The target was a dinitrogenase iron-molybdenum cofactor biosynthesis domain-containing protein from Candidatus Bathyarchaeota archaeon: MTSMNGLKIAVPTKSHAGLEDTVSEVFGKAKTFTIVEVENSQIKNVRVIENPAASYDYGAGPVAVKTLADLKVNCVMAVEFGPGASGLLEHYGIKKILVKPNTKVEDVVKENLVKLKV

The starting binder was an antibody Fv: VH: QVQLVQSGAEVKKPGASVKVSCKGSGYTSTANLLHWVRQAPGQRLEWIGEILPLFGIPKYNQKFKGRVTLTVDISASTAYMELSSLRSEDTAVYYCARMSLIIDPGHEEEIWGQGTLVTVSS VL: DVVMTQSPLSLPVTPGEPASISCRSSQSLLDSPNYERLNWYLQKPGQSPQLLIYGASNRASGVPDRFSGSGSGTDFTLKISRVEAEDVGVYYCMQSLQSPHTFGQGTKVEIK

This is the structural model for those sequences.
């Protein structure tokens, strides 16, 4: 039932390792975001994006959410969402999925795909 | 083809200011970062600073702090670098360069302006 | 500031021969596992710089496969497997780990 263009899933991450990276404990000031494209329940593409707001004292949440919205992200899988970031994600229609810290990106995505298909 | 088009050459006296423009695209994207770099005659490239175009949030090389201001006019699709209290050693070609914050192996691109010669002489 | 040191500063080459340029940083450029904040640029005569290599070893879009980058930590190398006439210009390494970003002195590659 899901379209052939698939889904874009963002995971806040700690490094540049892509699927081998681990989920960051923070959303807005995460070092990177790993963008995983899924089609037919299979990972099709992986990109890493620098989070410029990671080094700024304020404004990280709104910058992060706007960046993900501009990239047409459908879902964020994260350990936490602050109330401001949570509301902005809802405003842009981006689904939020809570996940465990220190989990490998590939595992987190595969374990939570069922929540996106229903 | 995407291009960054900079303003023309300038001749300035010591103590004056110069404002270099960089007209382009992608300034409404949060995934783009704009850098400013200069090259004095016969010298290596020197980083001046960077700006997140959409948010107008700059970072400066400390060497230039207090003399350089980076701004973006989103409606005009134009970024600006203003350097004040000019000295003869500020004579250089000034470049803007747009880079993506998205790291895409084998597909990384940077787009550079053509450069703007600023000459500071008495 | 992180100091970037290139060698040689001048590299005359014969077309069809390999070329190698060294870049050393005053401190490690490792940002995260397997990711070095080291770029290589070519500035052809009369032109703006162009990105060749990012992350020490990744070719930028449109860069021929005769260009390769290697190294880690503080020691990096750019290699051209077979130099062509269009490869002349000044090559710069640049670190983007720490502010300010800093460039090497440049290596002028020219045909003998």
């Amino acid at each position: 039932m899901t379209s052939m263009n698939g889904l874009k899933i963002a995971v806040p991450t700690k490094s540049h390792a892509g699927l081998e990276d681990t989920v960051s404990e923070v959303f807005g000031k995460a070092k990177t975001f790993t963008i995983v494209e899924v089609e037919n329940s299979q990972i099709k593409n992986v990109r890493v994006i620098e989070n410029p707001a990671a080094s700024y004292d304020y404004g990280a949440g709104p910058v992060a959410v706007k960046t993900l919205a501009d990239l047409k992200v459908n879902c964020v899988m994260a350990v936490e969402f602050g109330p401001g970031a949570s509301g902005l994600l809802e405003h842009y229609g981006i689904k939020k999925i809570l996940v465990k810290p220190n989990t490998k990106v590939e595992d987190v995505v595969k374990e939570n795909l069922v929540k996106l298909k229903v | 083809q995407v291009q960054l088009v900079q303003s023309g050459a300038e001749v300035k006296k010591p103590g004056a200011s110069v404002k270099v423009s960089c007209k382009g695209s992608g300034y409404t994207s949060t995934a783009n970062l704009l850098h400013w770099v200069r090259q004095a005659p016969g010298q290596r490239l020197e980083w001046i600073g960077e700006i997140l175009p959409l948010f107008g949030i700059p970072k400066y090389n400390q060497k230039f702090k207090g003399r350089v201001t980076l701004t973006v006019d989103i409606s005009a699709s134009t970024a600006y670098m203003e350097l004040s209290s000019l000295r003869s050693e500020d004579t250089a070609v000034y470049y803007c360069a747009r880079m993506s914050l998205i790291i895409d192996p084998g597909h990384e691109e940077e787009i550079w302006g053509q450069g703007t010669l600023v000459t500071v002489s008495s | 500031d992180v100091v970037m040191t290139q060698s040689p500063l001048s590299l005359p080459v014969t077309p069809g021969e390999p070329a190698s340029i060294s870049c050393r940083s005053s401190q490690s450029l490792l940002d995260s596992p397997n990711y070095e904040r080291l770029n290589w640029y070519l500035q052809k005569p009369g032109q703006s710089p162009q990105l060749l290599i990012y992350g020490a070893s990744n070719r930028a879009s449109g860069v021929p496969d005769r260009f390769s980058g290697s190294g880690s930590g503080t020691d990096f190398t750019l290699k051209i497997s077979r130099v062509e006439a269009e490869d002349v210009g000044v090559y710069y390494c640049m670190q983007s780990l720490q502010s300010p970003h800093t460039f090497g002195q440049g290596t002028k590659v020219e045909i003998k």

The site ran from a loop at His16, across strands carrying Lys31 and Arg47 to Glu50, through a loop containing Pro52 and Tyr56, to a helix bearing Val63, Lys66, Thr67 and Asp70. Binder residues are marked HC (heavy chain) or LC (light chain), unmarked residues belong to the target, and numbering is sequential along each chain. All structures and binding effects here were computed, not measured.

## Variant 1: HC 29, 54 and 59

HC S29K + L54Q + K59M replaced a serine with no lasting contact, a leucine against Lys66, and a lysine that hydrogen-bonded to Ser55 and touched Tyr56. The predicted effect was a large drop in binding from the starting design. No reliable pose emerged, so the lost hydrogen bond was only one suspect.

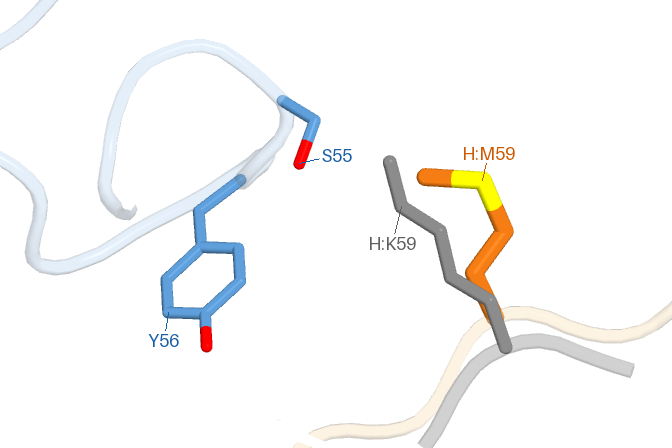
HC K59M is shown with the old side chain gray, the new one orange, and target Ser55 and Tyr56 blue. Only one of the repeated predictions is pictured each time, with dashes for its possible hydrogen bonds; the text follows the consensus of the predictions, so the two can differ.

## Variant 2: LC 37

LC R37H removed an arginine that formed a salt bridge with Glu50. The change seemed to hurt modelled binding badly. The binder could not be placed with confidence, but histidine, shorter and mostly neutral, probably could not sustain the bridge.

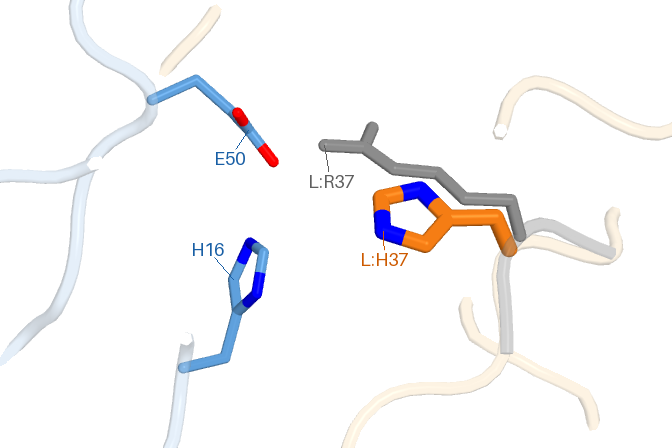
LC R37H is shown with His16 and Glu50.

## Variant 3: HC 55 and 59, LC 37

HC F55L + HC K59L + LC R37K altered residues touching, respectively, Val63, the Ser55–Tyr56 pair and Glu50. The prediction: likely a far poorer binder than the current lead, still the starting design. Keeping a positive charge at LC 37 was not enough for this combination, and no dependable pose showed why.

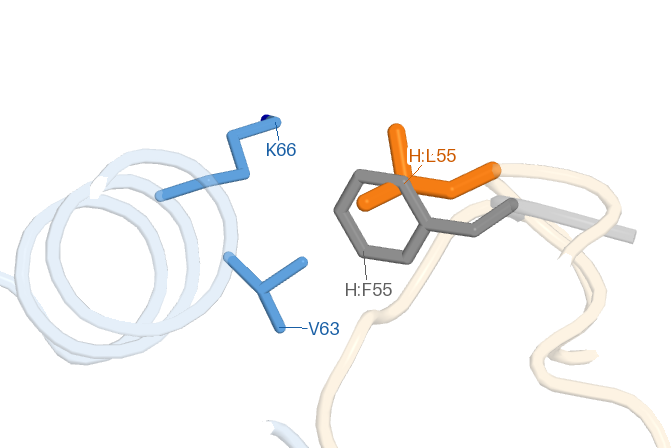
HC F55L appears with Val63 and Lys66.

## Variant 4: HC 102 and 103, LC 35

Next came HC I102E + HC I103L + LC Y35F. HC Ile102 had rested on Arg47 and Ile49, HC Ile103 had touched His16 and Glu50 while pairing backbones with Val48, and LC Tyr35 had met His16. Together the mutations sharply reduced predicted binding. The pose was uncertain, and none could be singled out.

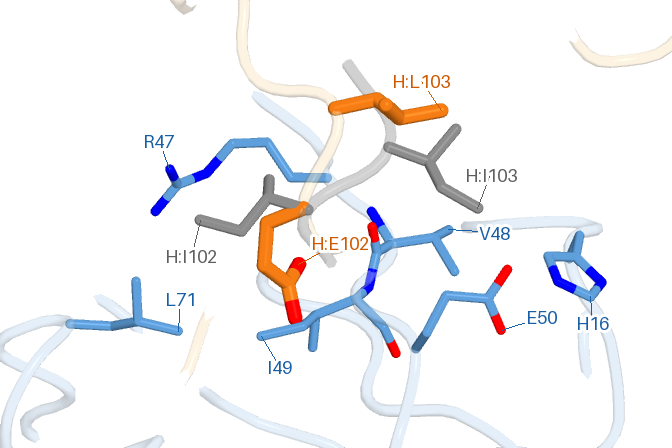
HC I102E + I103L is overlaid on the earlier pose, with His16 and Arg47 to Glu50.

## Variant 5: HC 55, LC 31

HC F55Y + LC D31N changed the phenylalanine on Val63 and the aspartate salt-bridged to Lys31. The pair seemed to hurt computed binding severely. No trustworthy pose resulted, though a hydroxyl near a hydrophobic patch and a lost charge pair were both plausible costs.

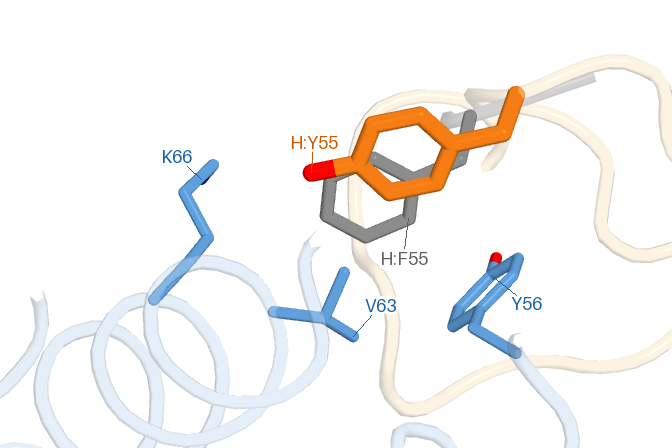
HC F55Y is drawn with Tyr56, Val63 and Lys66.

## Variant 6: HC 33 and 104

HC L33P + D104T replaced a leucine with no consistent contact and an aspartate that grazed Arg47. The prediction: likely a better binder, which became the current lead.

HC Pro33 settled against Pro52 and HC Thr104 against Val48. Nearby, HC Ser29 gained a hydrogen bond to Asp70, HC Ala31 took over from HC Thr30 at Thr67, and HC Leu52 traded Pro52 for Val63. Better packing may have explained the gain, though neither mutation was tested alone.

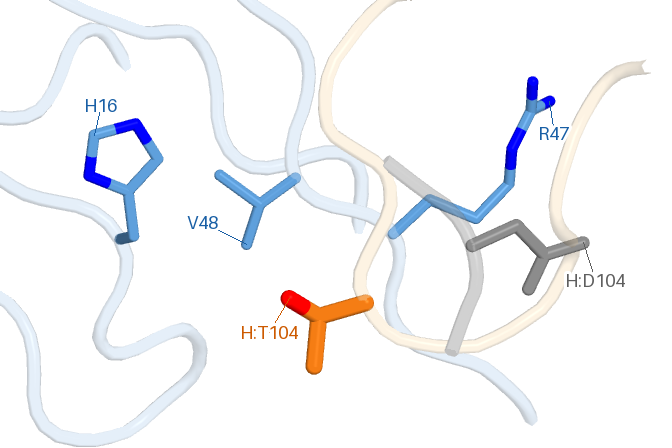
HC D104T appears with His16, Arg47 and Val48.

## Variant 7: HC 30, LC 32

HC T30N + LC S32G changed a threonine that brushed Lys66 and Asp70, and a serine that touched Ser15 and hydrogen-bonded to His16. The effect was to reduce predicted binding. HC Asn30 only skimmed Asp70, and LC Gly32 only Lys31. Losing the bond to His16 may have contributed.

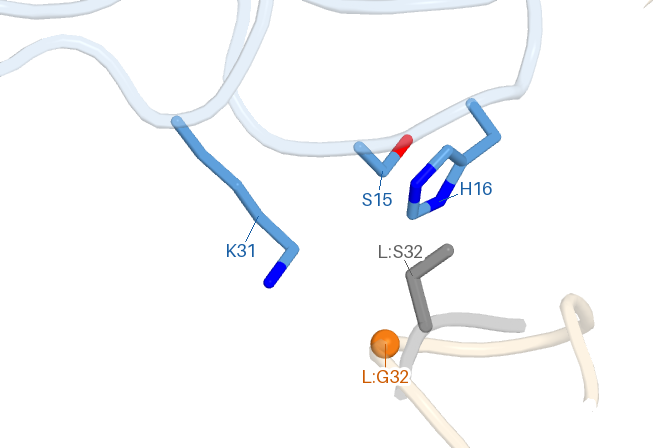
LC S32G is shown with Ser15, His16 and Lys31.

## Variant 8: HC 31, LC 35

HC A31Y + LC Y35S enlarged the alanine against Lys66 and Thr67 and shrank the tyrosine on His16. This seemed to hurt modelled binding greatly, and left no convincing pose. Crowding at the helix, lost packing on His16, or both could have been responsible.

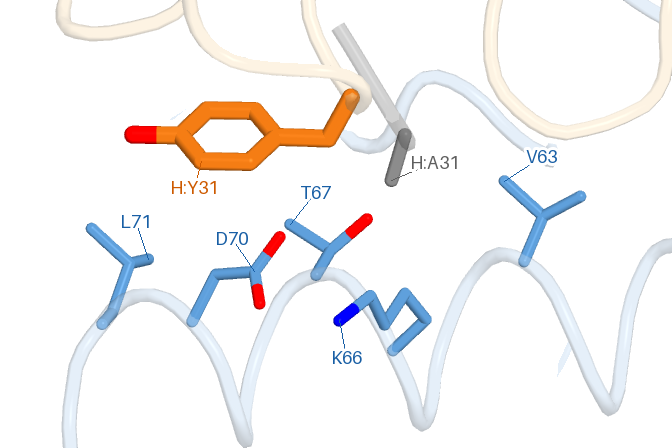
HC A31Y appears with Lys66, Thr67 and Asp70.

## Variant 9: HC 103 and 108, LC 32

HC I103Y + HC E108Y + LC S32N replaced the isoleucine backbone-paired with Val48, a glutamate with no stable contact, and the serine on Ser15 and His16. The prediction: likely a much poorer binder than the current lead.

HC Tyr103 kept the pairing, touched His16 and hydrogen-bonded to Glu50, while HC Tyr108 stayed unengaged. LC Asn32 lost the serine's contacts, again suggesting that they mattered, although the tyrosines may have had costs of their own.

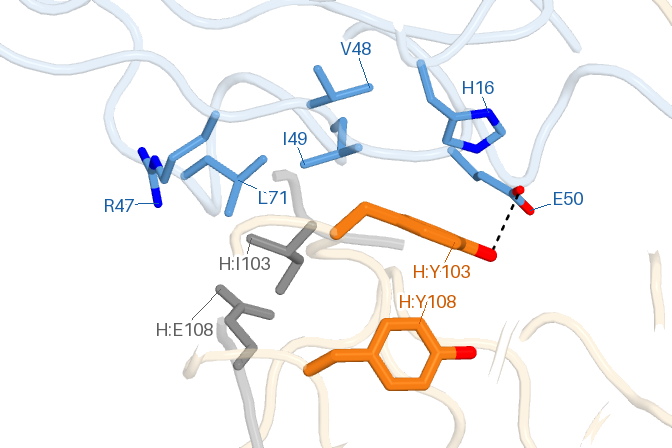
HC I103Y + E108Y is drawn with His16 and Arg47 to Glu50.

## Variant 10: HC 101

HC L101Y enlarged a leucine that lightly touched Glu50 in the current lead. The mutation lowered predicted binding. The tyrosine paired backbones with Glu50 and reached Thr67, so the contacts did not explain the loss.

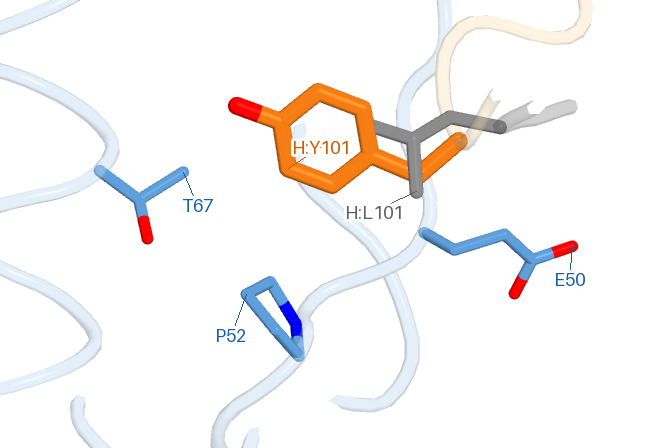
HC L101Y is shown with Glu50, Pro52 and Thr67.

## Variant 11: HC 52

HC L52F replaced a leucine lying against Tyr56 and Val63. The change seemed to hurt computed binding. Phenylalanine met Pro52 instead, while HC Ala31 lost Thr67 and HC Phe55 lost Pro62. The larger ring probably disturbed the fit along the helix.

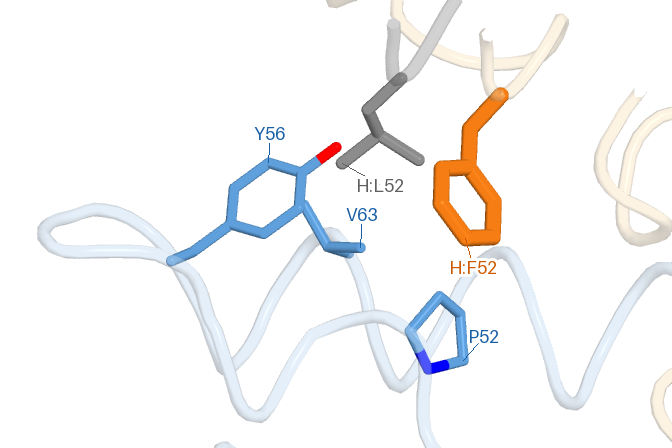
HC L52F appears with Pro52, Tyr56 and Val63.

## Variant 12: LC 31

LC D31E lengthened an aspartate that touched His16, bridged to Lys31 and sat near the negative Glu50. The prediction: likely a far weaker binder. Glutamate kept all of this and added a hydrogen bond to His16, so the contacts offered no clear cause. A longer acid may have felt more repulsion from Glu50.

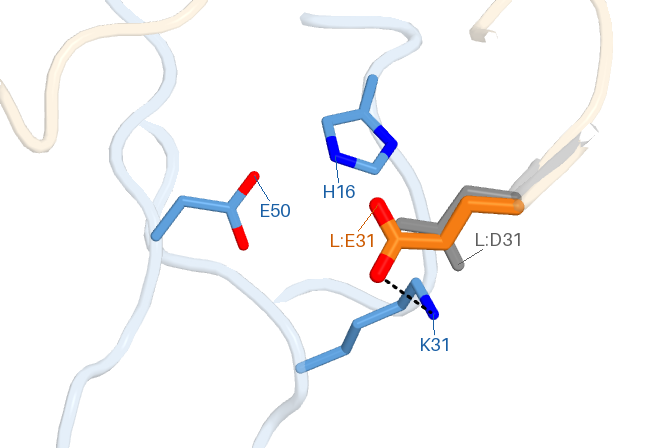
LC D31E is drawn with His16, Lys31 and Glu50.

## Variant 13: HC 31, 57 and 102

HC A31V + I57L + I102E changed the alanine on Lys66 and Thr67, an isoleucine on Tyr56, and another that by now only brushed Val48 and Ile49. The combination improved predicted binding, and all three mutations were carried forward.

HC Val31 also reached Asp70, although HC Ser29 lost its bond there. HC Leu57 added a backbone hydrogen bond to Tyr56, and HC Glu102 lay along Arg47 and Ile49, forming a salt bridge with the arginine. Any of the three could have helped. HC I102E had also been in variant 4, a reminder that a losing combination need not rule out its members.

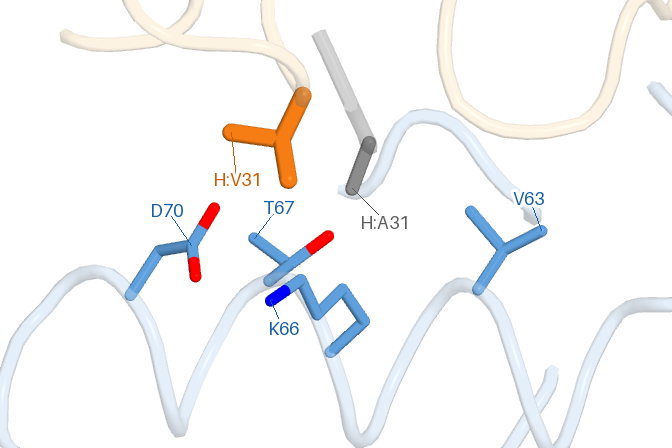
HC A31V is shown with Val63, Lys66, Thr67 and Asp70.

## Variant 14: HC 104

HC T104S trimmed a threonine that leaned on Arg47 and hydrogen-bonded to the Val48 backbone. The change seemed to hurt modelled binding. Serine made only glancing contact with either, suggesting that threonine's methyl group supplied packing and oriented the hydroxyl.

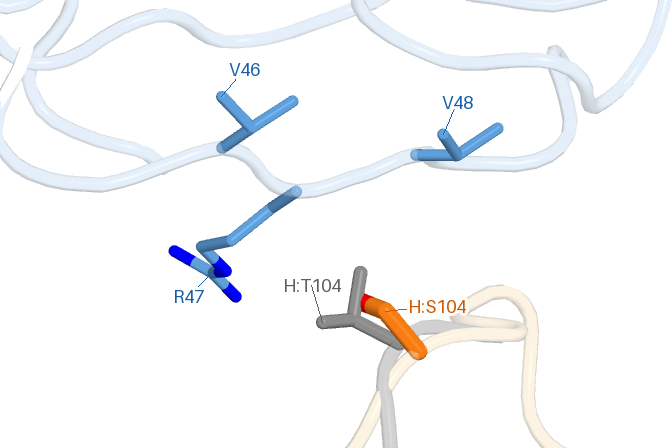
HC T104S appears with Val46, Arg47 and Val48.

## Variant 15: HC 57 and 104

HC L57I + T104D reverted the leucine on Tyr56 and the threonine on Arg47 and Val48. The prediction: likely a far poorer binder than the current lead. HC Ile57 kept the same contacts, but HC Asp104 lost the Arg47 packing and the bond to Val48. That pointed tentatively to HC 104, where a charged aspartate side chain could not donate a hydrogen bond.

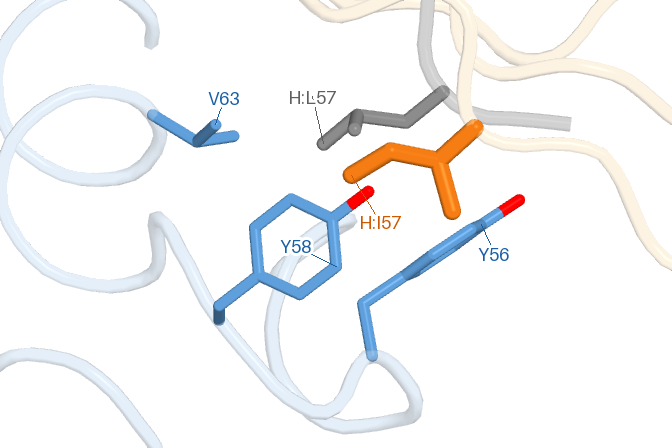
HC L57I is drawn with Tyr56, Tyr58 and Val63.

## Variant 16: LC 31 again

LC D31W put a large aromatic in place of the aspartate that touched His16 and bridged to Lys31 near Glu50. It did essentially nothing to predicted binding and was not kept. Tryptophan lay against Lys31, Thr32 and Glu50, with a backbone hydrogen bond to Lys31. New packing and relief from repulsion may have offset the lost salt bridge.

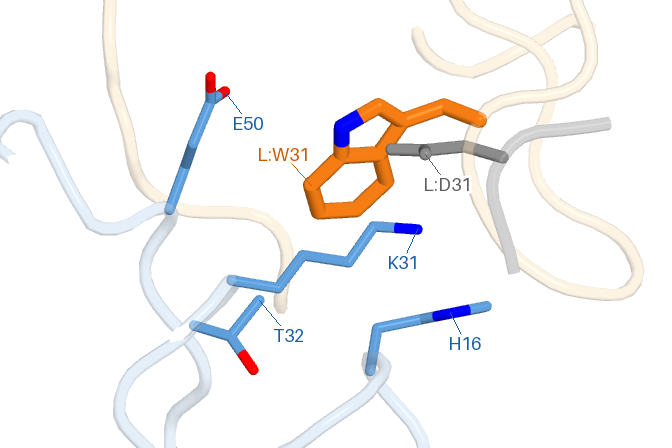
LC D31W is shown with His16, Lys31, Thr32 and Glu50.

## Variant 17: HC 58

HC P58T replaced a proline that hardly reached Tyr56. The change seemed to help computed binding and was kept. Threonine made just as little contact, but HC Glu50 gained a hydrogen bond to Tyr56, HC Lys59 packed against Ser55 and HC Val31 reached Val63, while HC Leu57 lost its backbone bond. Removing the rigid proline probably let the loop resettle.

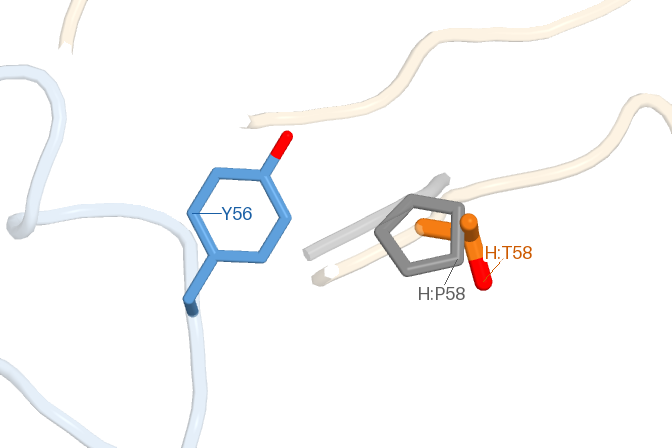
HC P58T appears with Tyr56.

## The resulting design

Variant 17 was the best overall, carrying HC A31V + L33P + I57L + P58T + I102E + D104T with an unchanged LC. Its interface was confidently modelled, and it was predicted to bind far better than the start.

Its sequence was: VH: QVQLVQSGAEVKKPGASVKVSCKGSGYTSTVNPLHWVRQAPGQRLEWIGEILPLFGLTKYNQKFKGRVTLTVDISASTAYMELSSLRSEDTAVYYCARMSLEITPGHEEEIWGQGTLVTVSS VL: DVVMTQSPLSLPVTPGEPASISCRSSQSLLDSPNYERLNWYLQKPGQSPQLLIYGASNRASGVPDRFSGSGSGTDFTLKISRVEAEDVGVYYCMQSLQSPHTFGQGTKVEIK

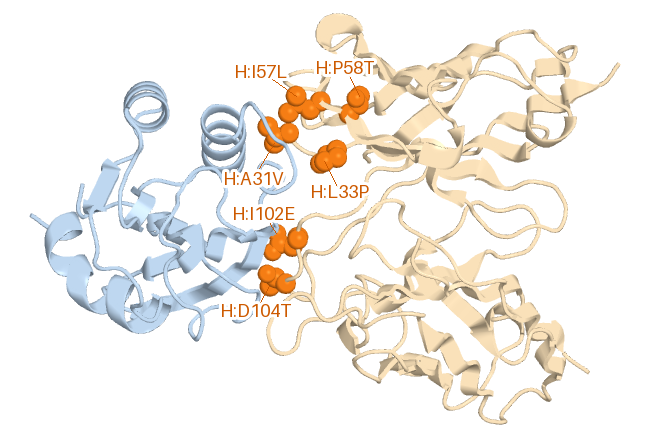
The final complex is shown with the target pale blue, the binder pale orange and the mutated side chains as orange spheres.

## What this target wanted

Along the strand, the predictions favored backbone pairing from HC Leu101 and HC Ile103 to Glu50 and Val48, with aliphatic side chains at both positions. Threonine suited HC 104, where it could both pack and hydrogen-bond. An acid at HC 102 complemented Arg47, though it was never tested alone.

At the helix and Tyr56, they favored modest hydrophobic residues at HC 31, 52, 54 and 57 alongside HC Phe55. HC Glu50 and HC Lys59 supplied hydrogen bonds, and threonine did better than proline at HC 58.

On the LC side, they favored keeping LC Arg37 for Glu50 and, less certainly, LC Ser32 and LC Tyr35 for His16. LC 31 accepted aspartate or tryptophan.

The clearest things to avoid, each predicted to weaken binding on its own, were histidine at LC 37, glutamate at LC 31, phenylalanine at HC 52, tyrosine at HC 101 and serine at HC 104.